# Fitting a nanobody to a DUF3862 domain

How do you grip a surface where greasy side chains sit among polar and charged ones? That is the problem posed by this DUF3862 domain-containing protein from Gammaproteobacteria. Its strands and loops offer hydrophobic contact, but any polar group we bury needs a partner to replace its water. Every structure and outcome here is computed, and nothing is measured.

Here is the target: MFKKVTLTLCIATLTVLAGCNKLTEDNYSKLKMGMERKEVERIFGSPKECQSAFKATNCSWQEGDATLQVQFVESKVLSYFGNKIK

And here is our starting nanobody: QVQLQESGGGLVQAGGSLRLSCAASGRTFSNLAVGWFRQAPGKEREFVATVFPKIDLIVYADFVKGRFTLSRDNAKNMVYLQMNSLKPEDTAVYYCGAKERLDLRTLFTDAEYWGQGTQVTVSS

Structure prediction before any mutation:
Amino acid sequence: MFKKVTLTLCIATLTVLAGCNKLTEDNYSKLKMGMERKEVERIFGSPKECQSAFKATNCSWQEGDATLQVQFVESKVLSYFGNKIK
Amino acid sequence: QVQLQESGGGLVQAGGSLRLSCAASGRTFSNLAVGWFRQAPGKEREFVATVFPKIDLIVYADFVKGRFTLSRDNAKNMVYLQMNSLKPEDTAVYYCGAKERLDLRTLFTDAEYWGQGTQVTVSS
């Protein structure tokens, strides 16, 4: 009787990606009015979605039930609001 | 309550310059977004330029780029619109408008407080 040994290789890269939450209190505390959009995206990554009209853009980020909304005018932060940020 | 008073309008030949002034009173000026809108006869009012509070950000309508310059003097509660290279198409009543609440949906289409307007007429 030959027993087939199936080597199950768990690639930890998927678990690392799932554990990379950027919606944290430390990151949220870095936001300020006038911050450039590229700096916001450097901190939080690419937004889930953005809506634009004229020179204004509202972008959102989501991780689980945590959300962040940032309002830009000409690529600078005008206002921001986080909900359930950890 | 914010009160706004425009001045500096008038008649100018094409290619000329005018400087519009908006004096604000009644509230802390430094907390307001203050800008200019214009309305030609038979047309809807349109956005010209706005300066935002607390950040060094000025936004112009696309038709204005390179010809008009907006500036703000918080010590004097004044906003100025320097208009250069004026064209007959710039003929309109120019209104100073101010907003305390920065609602993105109305930010460039409306204001909470308005002046009475100043006439700018550009002859060919």

Numbering runs sequentially along each chain, rather than by an antibody scheme. The nanobody initially touches the target through CDR2, CDR3 and a few framework residues. Mutations are always in the binder, and each variant is built on and compared with the baseline, our best design so far.

## Leu57Tyr + Val59Pro

If Leu57Tyr + Val59Pro is introduced, predicted binding weakens sharply. In the baseline, these CDR2 residues cover the target's Val73, Lys55 and Glu74; the variant has no reliable pose. Tyrosine may crowd the site, or proline may distort the backbone, but we cannot separate the two.

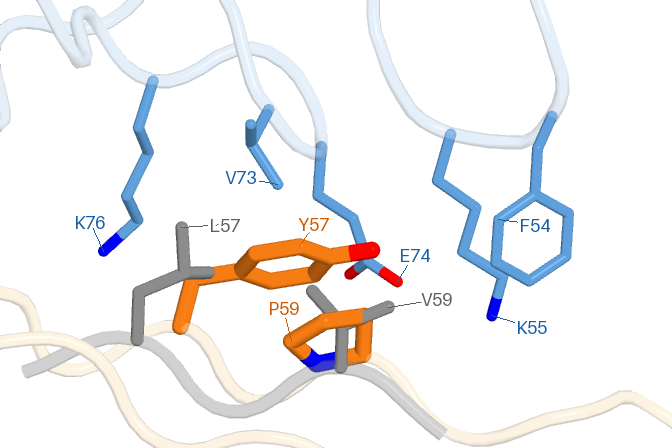
Leu57Tyr + Val59Pro is overlaid on the earlier pose near target Lys55, Val73 and Glu74, with old side chains gray, new ones orange and target residues blue. Each close-up shows one of several predicted models, with close polar atoms joined by dashes; the text follows the consensus of the predictions, so the two can differ.

## Arg105Leu

When Arg105Leu is applied, predicted binding strengthens greatly. This CDR3 arginine has no lasting contact, and leucine only grazes the target's Ala53. The neighbors change more: binder Leu102 gains a backbone hydrogen bond to target Gln71, while Leu104 trades packing against Gln71 for Gln51 and Ser52. Replacing the long, charged side chain may let the loop settle better. This becomes our baseline.

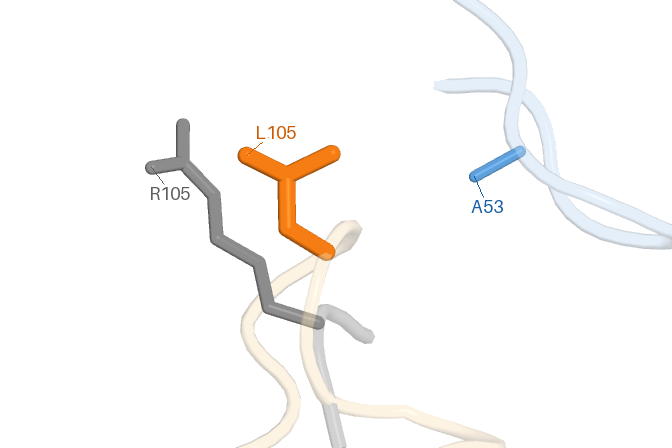
Arg105Leu is shown beside target Ala53.

## Leu104Val

The Leu104Val mutation compromises predicted affinity. In CDR3, leucine spans the target's Gln51, Ser52, Ala53, Ala56 and Asn58. The shorter valine gives up the first three, picking up Thr57 and Gln71, with a backbone hydrogen bond to the latter. That trade apparently falls short in this background, so leucine stays.

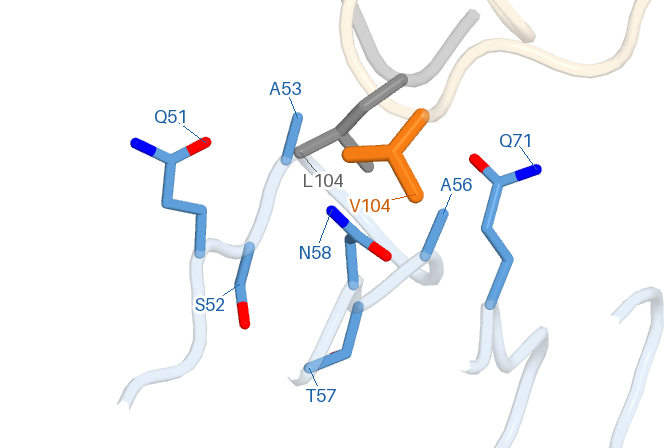
Leu104Val is shown with target Gln51, Ala53, Thr57 and Gln71.

## Leu57Ile + Phe108Ser

The Leu57Ile + Phe108Ser variant is predicted to bind far worse, and no dependable pose emerges. Binder Leu57 normally meets target Val73, while Phe108, in CDR3, lies against Phe54, Lys55 and Ala56. A small, polar serine could hardly replace that ring's surface, though isoleucine may share the blame.

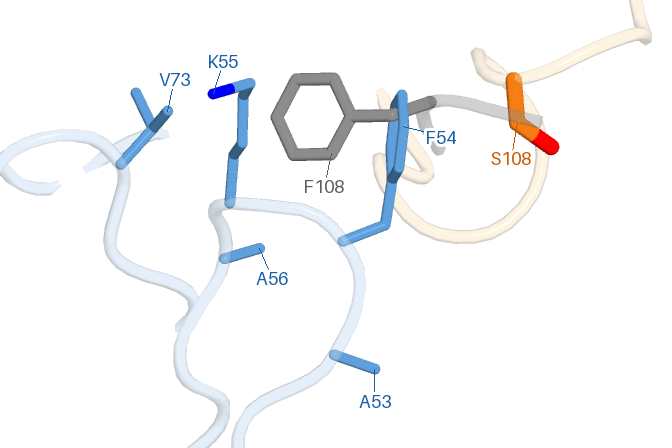
Phe108Ser is shown near target Phe54, Lys55 and Ala56.

## Phe108Leu

If the binder takes on Phe108Leu, its predicted engagement is severely impaired. Now the position is isolated, and even a hydrophobic replacement leaves no trustworthy pose. We can infer that the patch around target Phe54 favors the size and flat shape of phenylalanine.

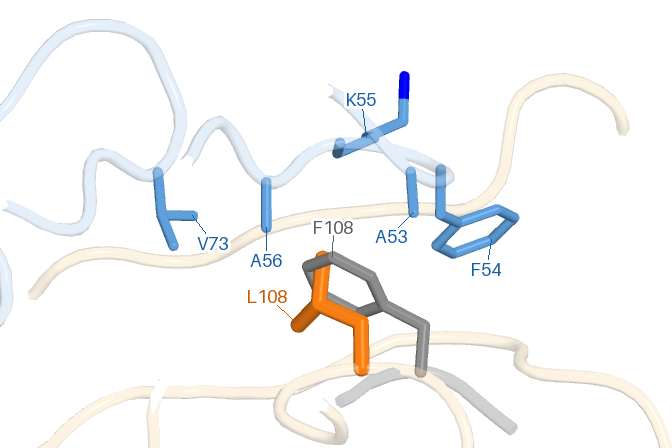
Phe108Leu is shown near target Phe54, Lys55 and Ala56.

## Phe29Gly + Leu102Phe

We try Phe29Gly + Leu102Phe, and predicted binding rises. Position 29, in CDR1, makes no regular contact before or after. In CDR3, Phe102 retains leucine's packing on target Leu78 and the backbone hydrogen bond to Gln71. The ring may cover Leu78 more fully, but the unchanged contacts cannot tell us which mutation helps. We carry both forward.

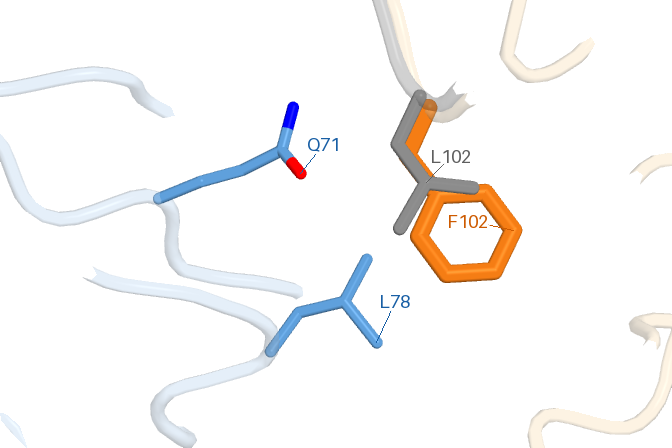
Leu102Phe is shown with target Gln71 and Leu78.

## Phe52Pro + Leu104Tyr

If Phe52Pro + Leu104Tyr is introduced, modelled binding weakens drastically, leaving the pose uncertain. Proline removes the CDR2 ring that bridges target Val73 and Leu78, while tyrosine adds bulk where leucine fits beside Ala56 and Asn58. Either could be disruptive.

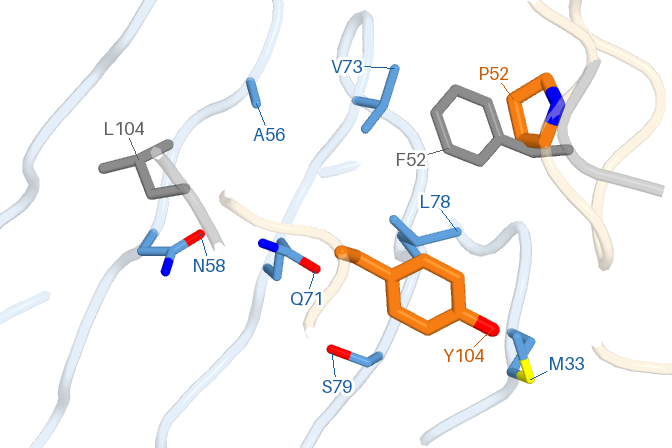
Phe52Pro + Leu104Tyr is overlaid on the earlier pose near target Ala56, Asn58, Val73 and Leu78.

## Leu104Val

When Leu104Val is applied to this newer baseline, binding is expected to stay about level. Valine again exchanges target Gln51, Ser52 and Ala53 for Thr57 and a backbone hydrogen bond to Gln71. Framework Tyr60 also loses its backbone bond to target Lys55. The contacts don't explain why valine is tolerated this time, and we keep leucine.

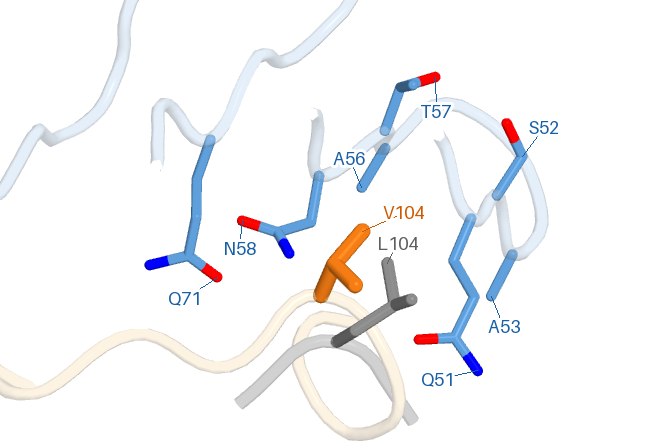
Leu104Val is shown with target Ala56, Thr57, Asn58 and Gln71.

## Phe52Tyr + Phe108Tyr

The Phe52Tyr + Phe108Tyr mutations badly compromise predicted affinity, and the complex cannot be placed reliably. Both original rings touch target Val73, with one also reaching Leu78 and the other Phe54 and Lys55. We add only two hydroxyls, which suggests that at least one lacks room or a hydrogen-bonding partner.

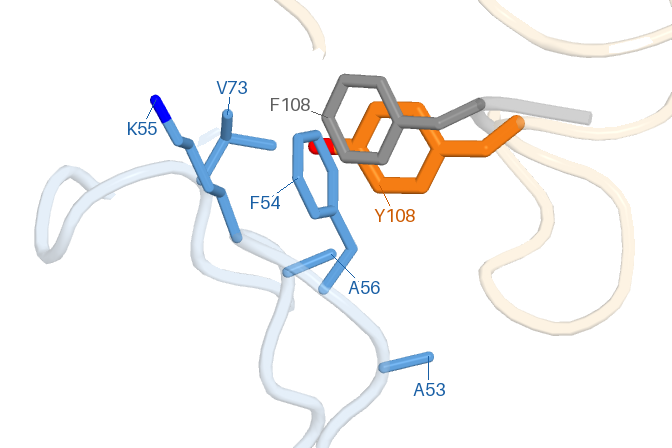
Phe108Tyr is shown near target Phe54, Lys55 and Val73.

## Ile55Tyr + Leu104Phe

The Ile55Tyr + Leu104Phe variant is predicted to bind worse. In CDR2, Ile55 touches target Met33, Gly34 and Leu78; tyrosine keeps the first two and hydrogen-bonds to the Met33 backbone, but loses Leu78. Phe104 gains a backbone bond to Gln71 and loses Ala56. The new bonds apparently fail to repay the lost packing.

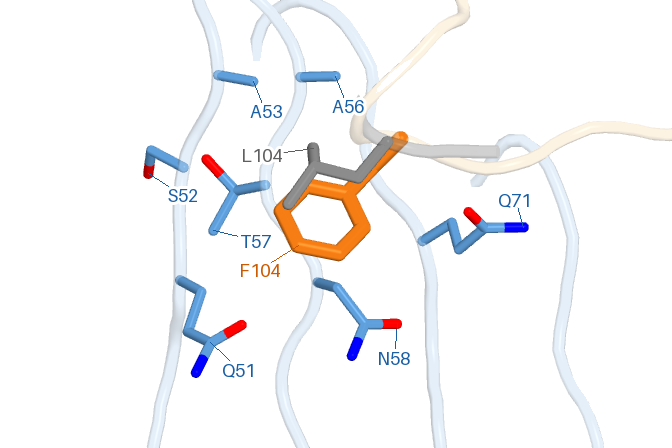
Leu104Phe is shown with target Gln51, Ala56, Asn58 and Gln71.

## Ile55Phe + Phe108Val

If the binder takes on Ile55Phe + Phe108Val, predicted engagement is heavily impaired, with no credible pose. We disturb both the isoleucine by target Met33 and the ring against target Phe54. Given the leucine result at 108, valine might be enough to explain this.

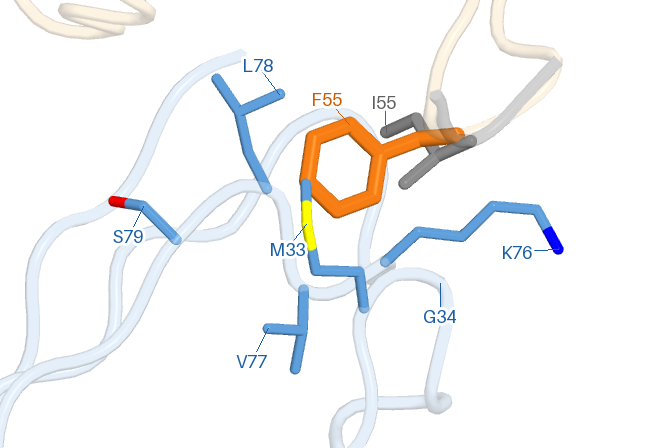
Ile55Phe is overlaid on the earlier pose near target Met33, Gly34 and Leu78.

## Lys54Gly

We try Lys54Gly, and modelled binding drops. This CDR2 lysine rests against target Met33, which glycine scarcely reaches, and neighboring Ile55 loses target Leu78. Glycine's flexibility may loosen the loop that positions the isoleucine.

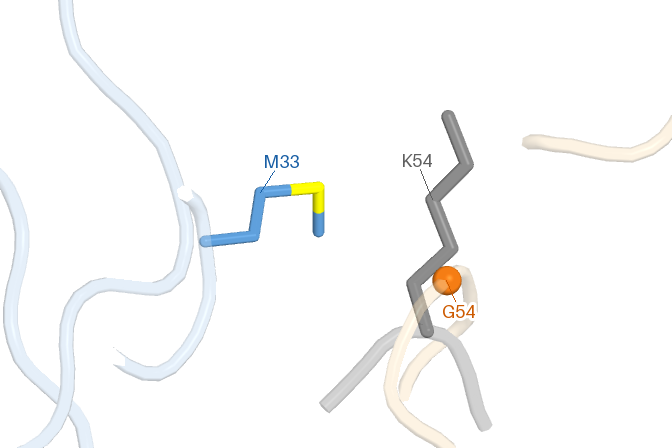
Lys54Gly is shown beside target Met33.

## Ile55Phe + Leu57Ile

If Ile55Phe + Leu57Ile is introduced, predicted binding weakens. Phe55 keeps only target Met33, losing Gly34 and Leu78, while Ile57 holds Val73 and adds Lys76. In the binder, Val59 gains target Phe54, and Tyr60 loses its backbone bond to Lys55. A ring may fit poorly at 55, though this pair doesn't isolate it.

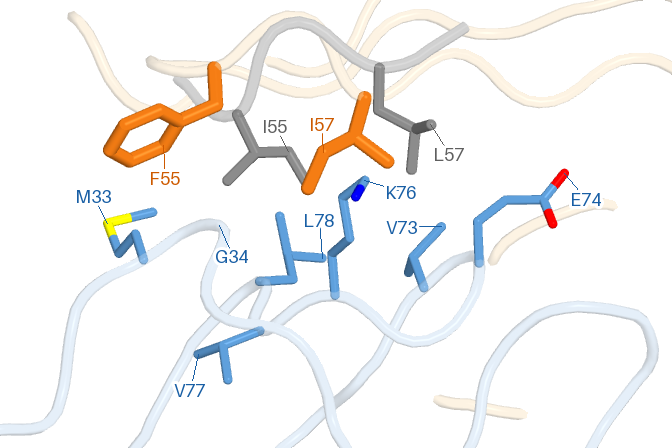
Ile55Phe + Leu57Ile is shown with target Met33, Gly34, Val73, Lys76 and Leu78.

## Leu32Phe + Lys54Ser

When Leu32Phe + Lys54Ser is applied, binding is predicted to strengthen. Position 32, in CDR1, has no persistent contact either way, and serine merely brushes target Met33 and Leu78. However, binder Asn31 gains a hydrogen bond to the Leu78 backbone. The pair may reposition CDR1, with serine keeping CDR2 firmer than glycine does. We cannot divide the credit, and both join the baseline.

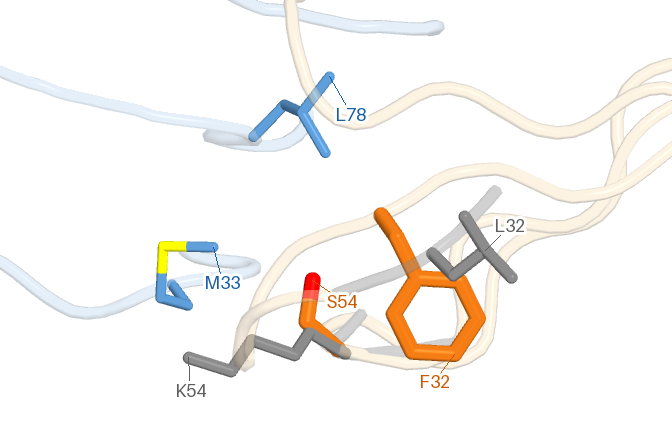
Leu32Phe + Lys54Ser is shown with target Met33 and Leu78.

## Leu105Phe

The Leu105Phe mutation spares predicted affinity. Where leucine skims target Ala53, phenylalanine sits against both Ala53 and Gln51. Extra contact brings no clear gain, suggesting that this position needs no snug fit. Leucine stays.

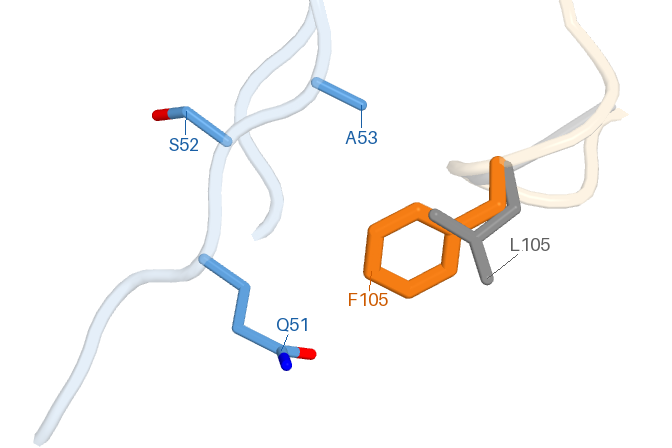
Leu105Phe is shown with target Gln51, Ser52 and Ala53.

## Phe52Tyr + Leu104Gln

The Phe52Tyr + Leu104Gln variant is predicted to bind much worse and finds no convincing pose. One mutation adds a hydroxyl to the ring over target Val73 and Leu78; the other puts an amide where leucine meets Ala53 and Ala56. Burying either polar group could be costly.

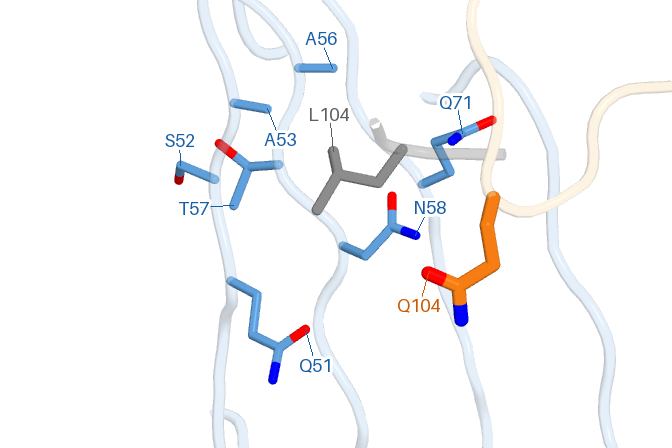
Leu104Gln is overlaid on the earlier pose near target Ala53, Ala56 and Asn58.

## Ala33Ser + Leu104Val

If the binder takes on Ala33Ser + Leu104Val, predicted engagement is roughly preserved. Binder position 33, in CDR1, forms no stable contact as either residue. Valine makes its familiar shift toward target Thr57, with the backbone bond to Gln71, while binder Phe108 loses target Val73. Gains and losses seem to balance, and the baseline stands.

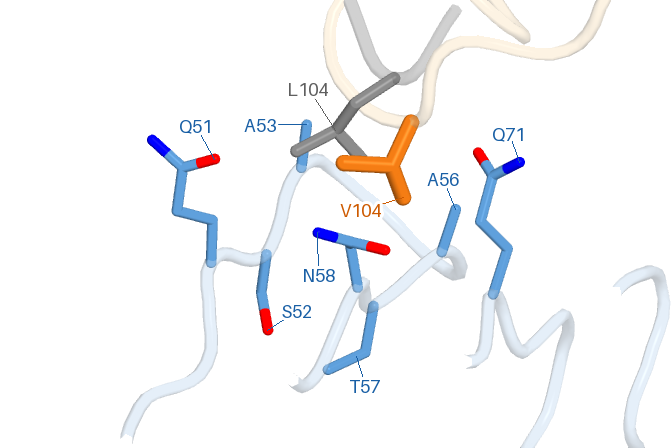
Leu104Val is shown with target Ala56, Thr57, Asn58 and Gln71.

## Ile55Ala

We try Ile55Ala, and predicted binding drops steeply. Isoleucine now touches target Met33, Gly34, Val77 and Leu78, and alanine holds none of them. Binder Asn31 also loses its bond to the Leu78 backbone, although Phe108 gains Ala56. The branched side chain appears to anchor this side of the interface.

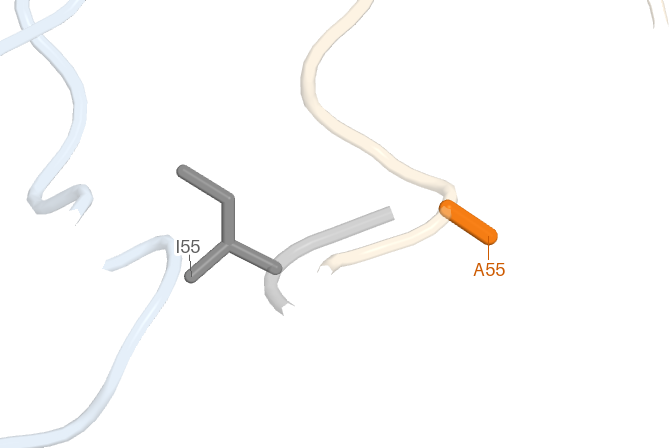
Ile55Ala is shown with the old binder overlaid on the new pose, with no target residue near enough to draw.

## Leu104Pro

If Leu104Pro is introduced, computed binding weakens. Of leucine's target partners, proline keeps only Asn58, and a new contact between binder Asn31 and target Met33 evidently doesn't compensate. Unlike valine, proline finds no replacement partners, perhaps because it constrains the loop.

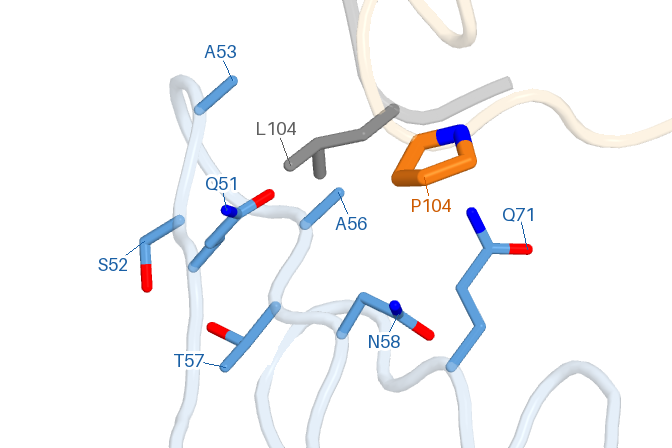
Leu104Pro is shown with target Gln51, Ala53, Ala56 and Asn58.

## What this target wants

Our best design carries Phe29Gly + Leu32Phe + Lys54Ser + Leu102Phe + Arg105Leu. It is predicted to bind far better than the start, with a confidently modelled interface.

Here is its sequence: QVQLQESGGGLVQAGGSLRLSCAASGRTGSNFAVGWFRQAPGKEREFVATVFPSIDLIVYADFVKGRFTLSRDNAKNMVYLQMNSLKPEDTAVYYCGAKERFDLLTLFTDAEYWGQGTQVTVSS

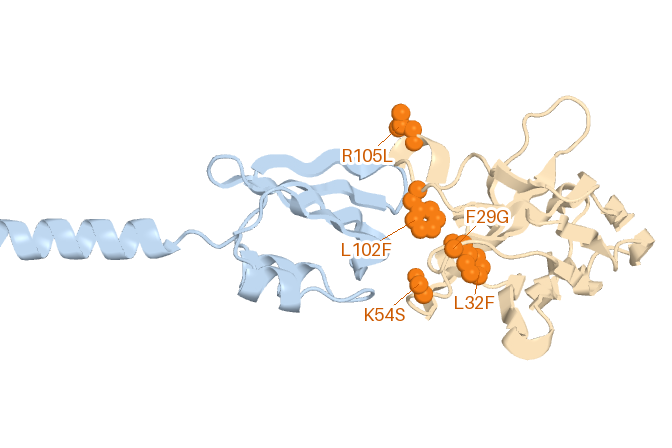
The final complex shows the target in pale blue, the binder in pale orange and the mutated side chains as orange spheres.

The predictions favor hydrophobic side chains of the proper shape. The clearest cases are binder Phe108, against target Phe54 and Val73, and binder Ile55, spanning Met33, Gly34, Val77 and Leu78. They also support keeping Phe52 over Val73 and Leu78, although it is never mutated alone. Binder Phe47, Leu57, Val59 and Leu107 supply further packing.

In CDR3, they favor leucine at 104, with valine tolerated in some backgrounds, and leucine or phenylalanine over arginine at 105. Phe102 and Ser54 belong to favorable pairs. Hydrogen bonds run from the binder's Phe102 backbone to target Gln71, and from binder Asn31 to the target's Leu78 backbone.

Finally, the predictions argue against shrinking 55 or 108, and against glycine at 54 or proline at 104. Less directly, they discourage rings at 55 and added polar groups at 52, 104 or 108.